Interviewer: The target is a nitrogen-fixing NifU domain protein from Desulfonatronospira: MEESMHKAFDELQEKVDSQALQDFGPEVYRRWKNPDYMARMQNHDCMAAVTGSCGNRVEIYLVLEQEVIARATFFSEGCGSSVVCASMTCELARGRTLDQALALGAGDVMQALPGMPGSKKHYAALAVKALHRAIETCG

The starting minibinder is: MRLRISTEGFVELGLRLLETESRIKFEHGDYYYIVEARRLDPNDPNRFELVIKMKKRYGLPTPSDLGYAVVLPITRTEDGVSAELVSEDFDPR

The predicted pose of the binder on its target:
Amino acid sequence: MEESMHKAFDELQEKVDSQALQDFGPEVYRRWKNPDYMARMQNHDCMAAVTGSCGNRVEIYLVLEQEVIARATFFSEGCGSSVVCASMTCELARGRTLDQALALGAGDVMQALPGMPGSKKHYAALAVKALHRAIETCG
Amino acid sequence: MRLRISTEGFVELGLRLLETESRIKFEHGDYYYIVEARRLDPNDPNRFELVIKMKKRYGLPTPSDLGYAVVLPITRTEDGVSAELVSEDFDPR
């Protein structure tokens, strides 16, 4: 019974994955499948959590070295767009000073994610908001 | 988003779930699945849909709400079946 179902679900996963890659491109797809920087930090210098109007929650954690962001991670239980946007936000924030990271906007995240639909910009904005709020807690 | 799904297993699973009025939950591959079936027309046994929620855990002990919902409206004909992908957030539109 279950081998024919296993094959059916293997085919479904393959088609869903292929369709997502086709529709959203490799940069979005790769980060959705295996997001970088998704972790809660126990030892961090700065942290914030924000919730968007749809109930999506994003947490961002930062470790600083001389006011440079040495490590950045996020956690999100929202959706694939939220995860991808938050992962890219962390990626862009790393290596920046706090002032440089405050200059990051949702547009920068979207430019780094060719294939993310413009209608999803609000997930980038939420992640950037979490980043900026975390910077406000650095001390 | 439109998928072409050719496997007979979805039809058989859907008919069994309709008959037992149940849902199943399991892990397979990269996803945690929740599957149920419902008739589109109570008077037509050849038309139903299989709703397949595909959720990722990202290493968490409990499944995340991150995922897809794939709706397979099935009309049993000689032409086979078709499916419609509906993301809970990743789609759409």

Designer: Every structure and outcome here is a model's prediction, untested by experiment.

Interviewer: How does F26I+V70W affect the thermodynamic favourability of binding?

Designer: It is predicted to go down. In the starting binder, two strand residues, Phe26 and Val70, rest against the target's Phe9 and Leu12 respectively. The variant has no reliable pose, so its contacts cannot explain the loss.

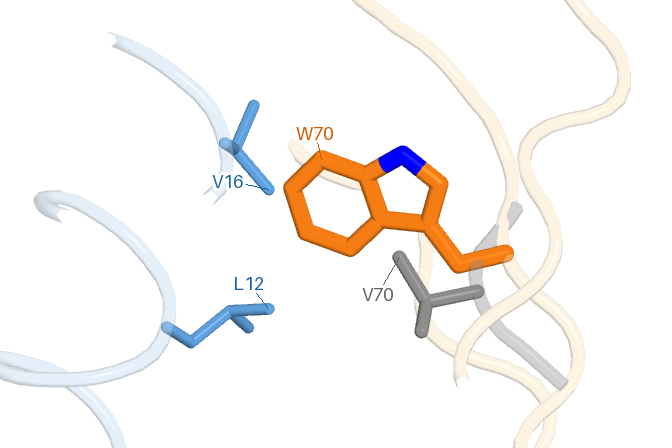
V70W beside target Leu12 and Val16, with the old side chain gray, the new one orange and target residues blue. The close-ups each come from a single predicted structure, whose polar contacts are dashed; the text counts only contacts that most of the models share.

Interviewer: Does G9R+L66S reduce affinity?

Designer: No, it raises the predicted affinity. Gly9, in the binder's helix, only grazes target Ala8, whereas arginine lies along Met5 and Ala8 and hydrogen-bonds to Ser4. In a binder loop, Ser66 trades leucine's packing on target Gly78, Cys79, Gly80 and Val83 for hydrogen bonds to Trp32 and the Gly78 backbone. Either edit could help, and both enter the parent sequence, our running best.

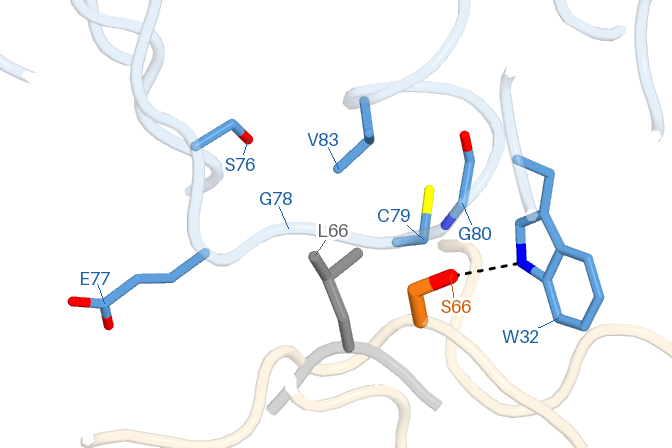
L66S with target Trp32, Val83 and the Ser76 to Gly80 loop.

Interviewer: Does S64G+D65S raise, lower or preserve binding?

Designer: It lowers it in the model. Binder loop position 64 hardly reaches the target either way, while the backbone hydrogen bond at 65 shifts from target Glu77 to Gly78. Binder Asp30 also loses a hydrogen bond to target Gln13. Glycine may loosen the loop, but the cause is unclear.

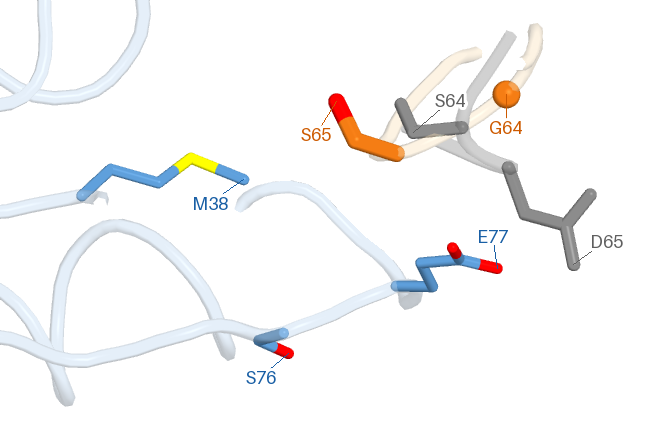
S64G+D65S near target Met38, Ser76 and Glu77, with the old binder laid onto the new pose.

Interviewer: Is binding gained or reduced with K56R+E88I?

Designer: Gained, by prediction, and both loop edits are kept. Arg56, like lysine, lies against target Trp32 and hydrogen-bonds to the Lys33 backbone. Glu88 has no lasting partner, but isoleucine reaches target Val16, and binder Phe90 settles against target Phe24, Trp32 and Gly80. Extra nonpolar burial is a plausible explanation.

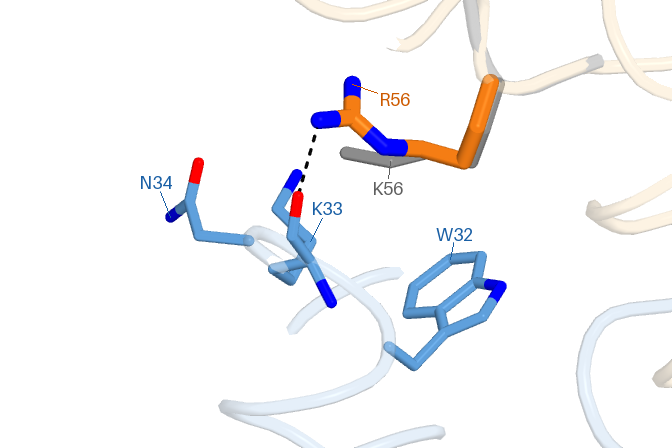
K56R beside target Trp32, Lys33 and Asn34.

Interviewer: How does I5Q+H28M alter recognition of the target?

Designer: Predicted recognition worsens. The binder's loop residue Ile5 leans on target Glu11 and Lys15, and glutamine holds neither. On the first strand, Met28 still touches target His6 and Phe9, but cannot make histidine's hydrogen bonds to Asp10 and the His6 backbone. Both losses may matter.

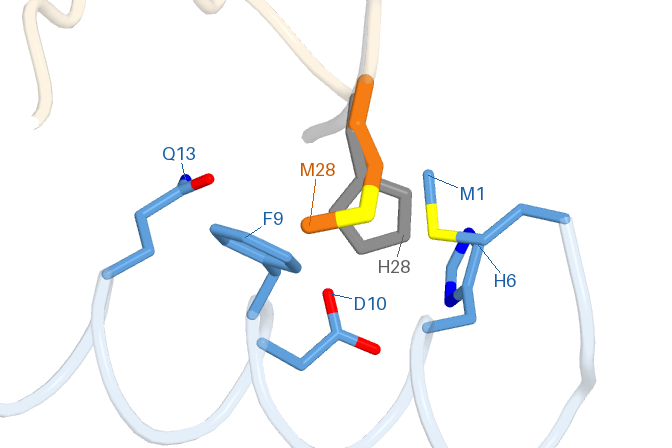
H28M among target Met1, His6, Phe9, Asp10 and Gln13.

Interviewer: Does F26S+Y58F weaken or strengthen binding?

Designer: It weakens predicted binding greatly. Serine is too small to replace binder Phe26 against target Met1 and Phe9, and binder Leu13 and His28 lose Phe9 too. In its loop, Phe58 keeps tyrosine's packing on target Pro35, Met38 and Val83, but lacks the hydroxyl that bonds to the Trp32 backbone.

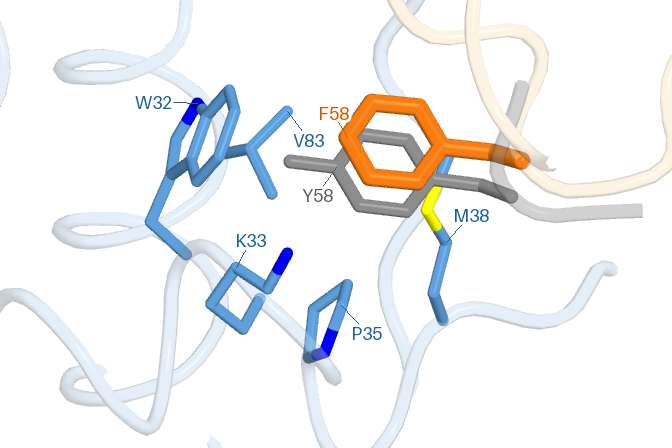
Y58F with target Trp32, Lys33, Pro35, Met38 and Val83.

Interviewer: What does V35T+V70P do to the favourability of binding?

Designer: The computed favourability falls steeply, and no dependable pose emerges. Both binder valines sit on strands, and in the starting design they meet target Phe9 and Leu12. Threonine brings a hydroxyl to a greasy patch and proline removes a backbone hydrogen-bond donor, though these are only possible causes.

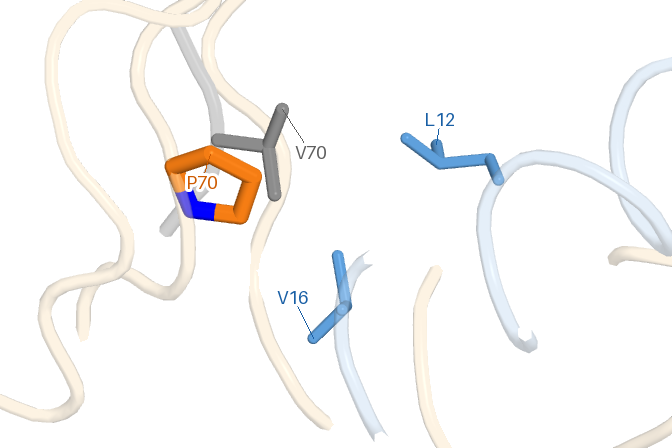
V70P near target Leu12 and Val16, with the variant laid onto the earlier design's pose.

Interviewer: Is affinity reduced by G67L+D91W?

Designer: Yes, the expected affinity drops. Leu67, on a binder strand, does reach target Trp32, which glycine only brushes. But the binder's loop residue Asp91 hydrogen-bonds to target Gly80 and Ser81 and forms a salt bridge with Lys120. Tryptophan replaces these bonds with packing on Phe24, Ser81 and Lys120, probably a poor exchange.

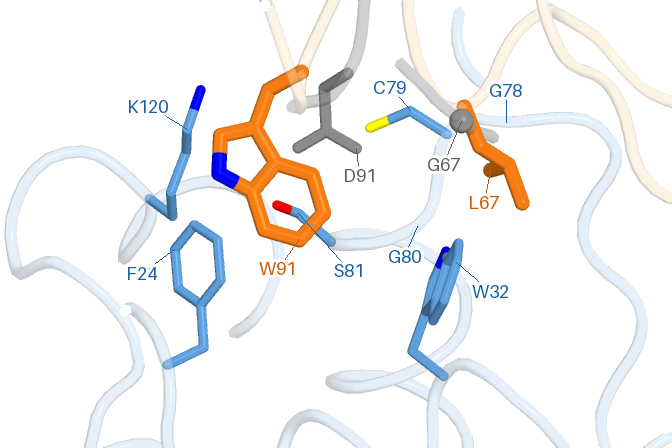
G67L+D91W with target Phe24, Trp32, Gly78 to Ser81, and Lys120.

Interviewer: Would S64H+G67W raise, lower or preserve binding?

Designer: It lowers modelled binding sharply. His64 gives up serine's hydrogen bond to the target's Gly78 backbone, and Trp67 finds no stable partner. Binder Asp65 and Ser66 lose their bonds to target Glu77 and Trp32, suggesting that this stretch accommodates bulk poorly.

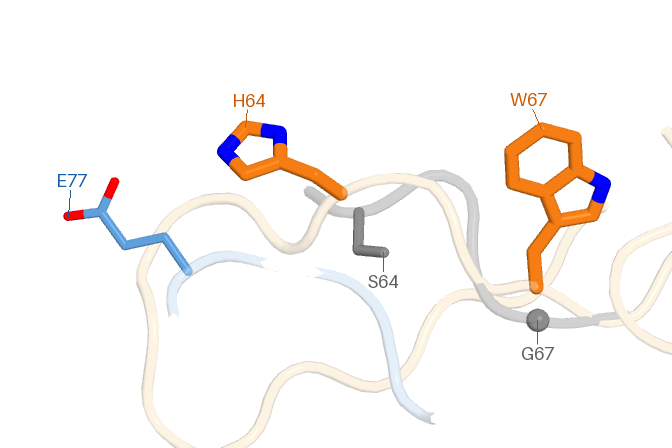
S64H+G67W near target Glu77, with the old binder laid onto the new pose.

Interviewer: With I5L+P92I, is binding gained or reduced?

Designer: The model shows a gain, so both edits join the parent sequence. Leu5 keeps isoleucine's contacts with target Glu11 and Lys15 and adds Leu12, perhaps because its branch lies farther from the backbone. Binder position 92, in the tail, has no steady contact before or after, but nearby Asp89 gains a salt bridge to target Lys120. The credit cannot be divided.

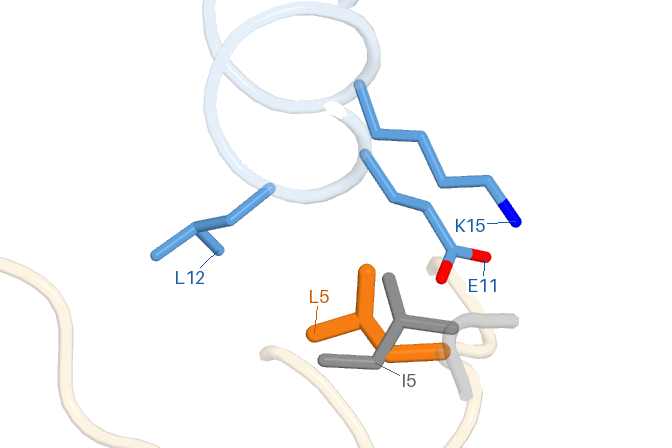
I5L against target Glu11, Leu12 and Lys15.

Interviewer: How does recognition change with Y31I+S64Y?

Designer: It is predicted to become much worse. The binder's strand residue Tyr31 lies against target Gln13, Asp17 and Trp32 and hydrogen-bonds to Asp17 and Lys33. Isoleucine, shorter and without a hydroxyl, keeps only Gln13. Tyr64 newly reaches target Met38 and Phe75, yet that does not rescue the variant.

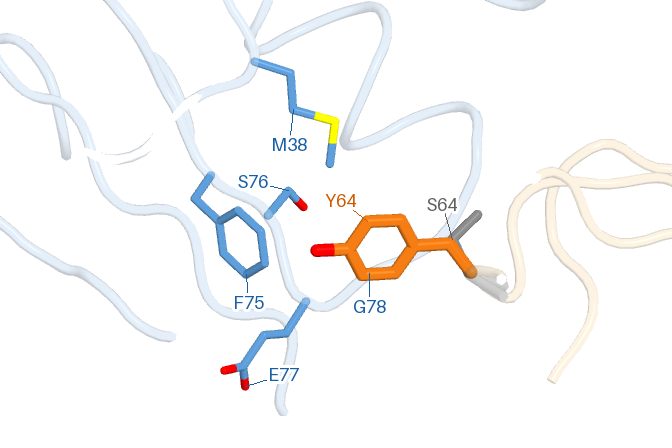
S64Y with target Met38 and Phe75 to Gly78.

Interviewer: Does D65H+D91I strengthen binding or weaken it?

Designer: It weakens it, as computed. Binder position 65 only skims the target loop around Gly78, before and after. Ile91 loses aspartate's bonds to target Gly80, Ser81 and Lys120, and binder Asp89 loses its salt bridge too. As with tryptophan, a nonpolar residue seems ill suited to these hydrogen-bond donors.

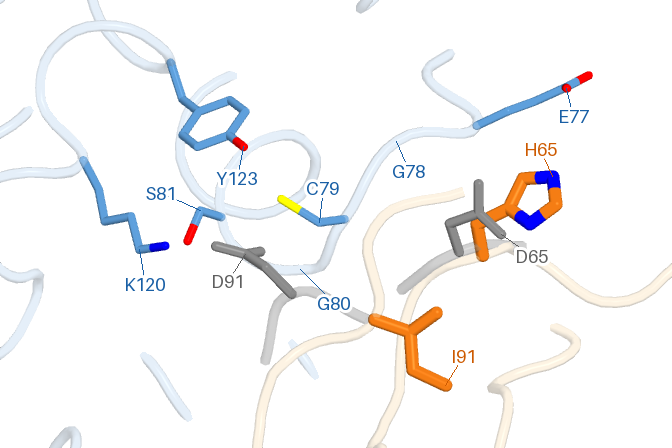
D65H+D91I with target Glu77 to Ser81, Lys120 and Tyr123.

Interviewer: How does the favourability of binding respond to R9V+F26W?

Designer: It goes down a long way in the prediction. Val9 touches the same target residues as arginine: Ser4, Met5 and Ala8. Trp26, however, meets target Met5 and His6 instead of phenylalanine's partners, Met1 and Phe9. The larger ring may not fit, though valine could contribute to the loss.

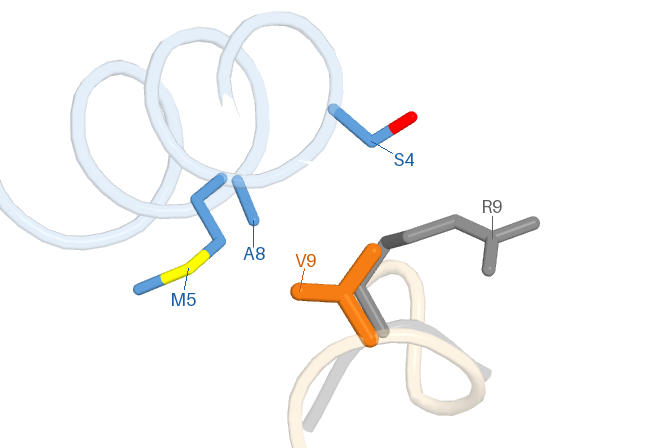
R9V beside target Ser4, Met5 and Ala8.

Interviewer: Does F26Y+I88E reduce affinity?

Designer: Yes, predicted affinity falls greatly, with no trustworthy pose to inspect. Tyrosine adds a hydroxyl where binder Phe26 meets target Met1 and Phe9, and glutamate restores a charge where binder Ile88 covers target Val16 and Gln19. Burying either polar group could be costly.

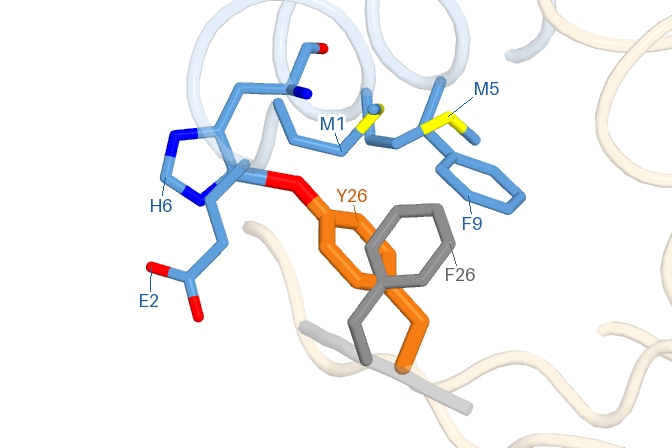
F26Y with target Met1, Glu2, Met5, His6 and Phe9.

Interviewer: Is binding raised, lowered or preserved by R9G+Y68A?

Designer: It is lowered substantially in the model. Gly9 withdraws most of the binder's contact with target Ser4, Met5 and Ala8. The binder's strand residue Tyr68 spans target Val16, Asp17, Ala20 and Trp32 and hydrogen-bonds to Asp17, while alanine scarcely reaches Val16. Both edits strip away contact surface, which likely explains the drop.

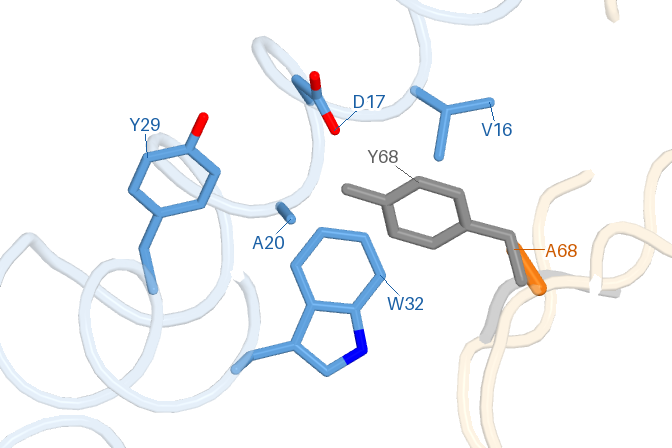
Y68A with target Val16, Asp17, Ala20, Tyr29 and Trp32.

Interviewer: Is binding gained or reduced with Y68V+V70F?

Designer: Reduced, and heavily, by prediction. Val68 holds none of tyrosine's contacts. Phe70 adds target Leu12 to valine's contact with Val16, but binder Ser6 loses its hydrogen bonds to target Glu11. As with alanine, position 68 seems to miss the ring's reach and its hydroxyl.

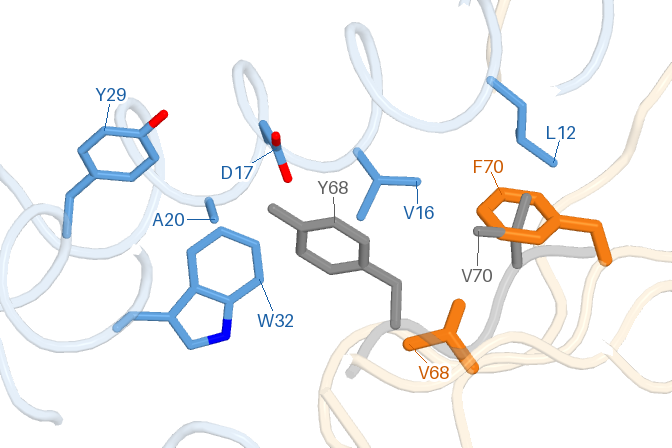
Y68V+V70F with target Leu12, Val16, Asp17, Ala20, Tyr29 and Trp32.

Interviewer: Which design comes out best overall?

Designer: The one carrying I5L+G9R+K56R+L66S+E88I+P92I, which is predicted to bind far better than the start, with a confidently modelled interface.

Its sequence is: MRLRLSTERFVELGLRLLETESRIKFEHGDYYYIVEARRLDPNDPNRFELVIKMKRRYGLPTPSDSGYAVVLPITRTEDGVSAELVSIDFDIR

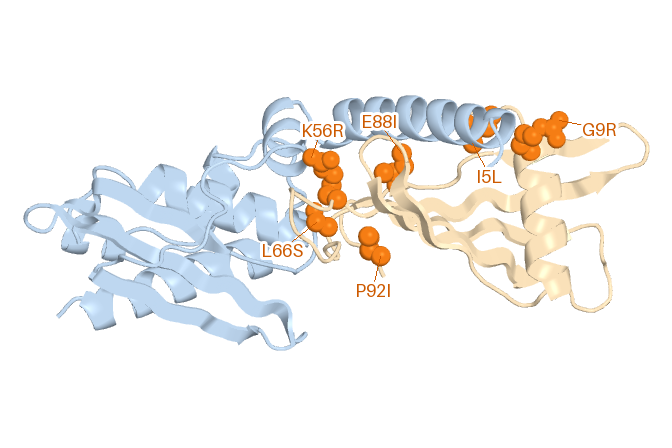
The whole final complex, with the target pale blue, the binder pale orange and side chains that differ from the start as orange spheres.

Interviewer: What does this target want from a binder?

Designer: Since edits come in pairs, preferences at single positions are inferences. The predictions favour nonpolar cover for the target's Phe9, Leu12 and Val16, supplied by binder Leu5, Phe10, Leu13, Phe26, Val35, Val70 and Ile88, with a long Arg9 along the same helix. Around target Trp32, they favour the binder's Phe90 ring and tyrosines at 31, 58 and 68, which both pack and hydrogen-bond.

They also favour specific polar partners: binder His28 for target Asp10, Arg56 for the Lys33 backbone, Ser66 for Trp32, and Asp91 for Gly80, Ser81 and Lys120. They argue against replacing the binder's Phe26 or Val70, even with similar residues, trimming its interface tyrosines, adding bulk at 64 or 67, or trading Asp91's bonds for a nonpolar side chain.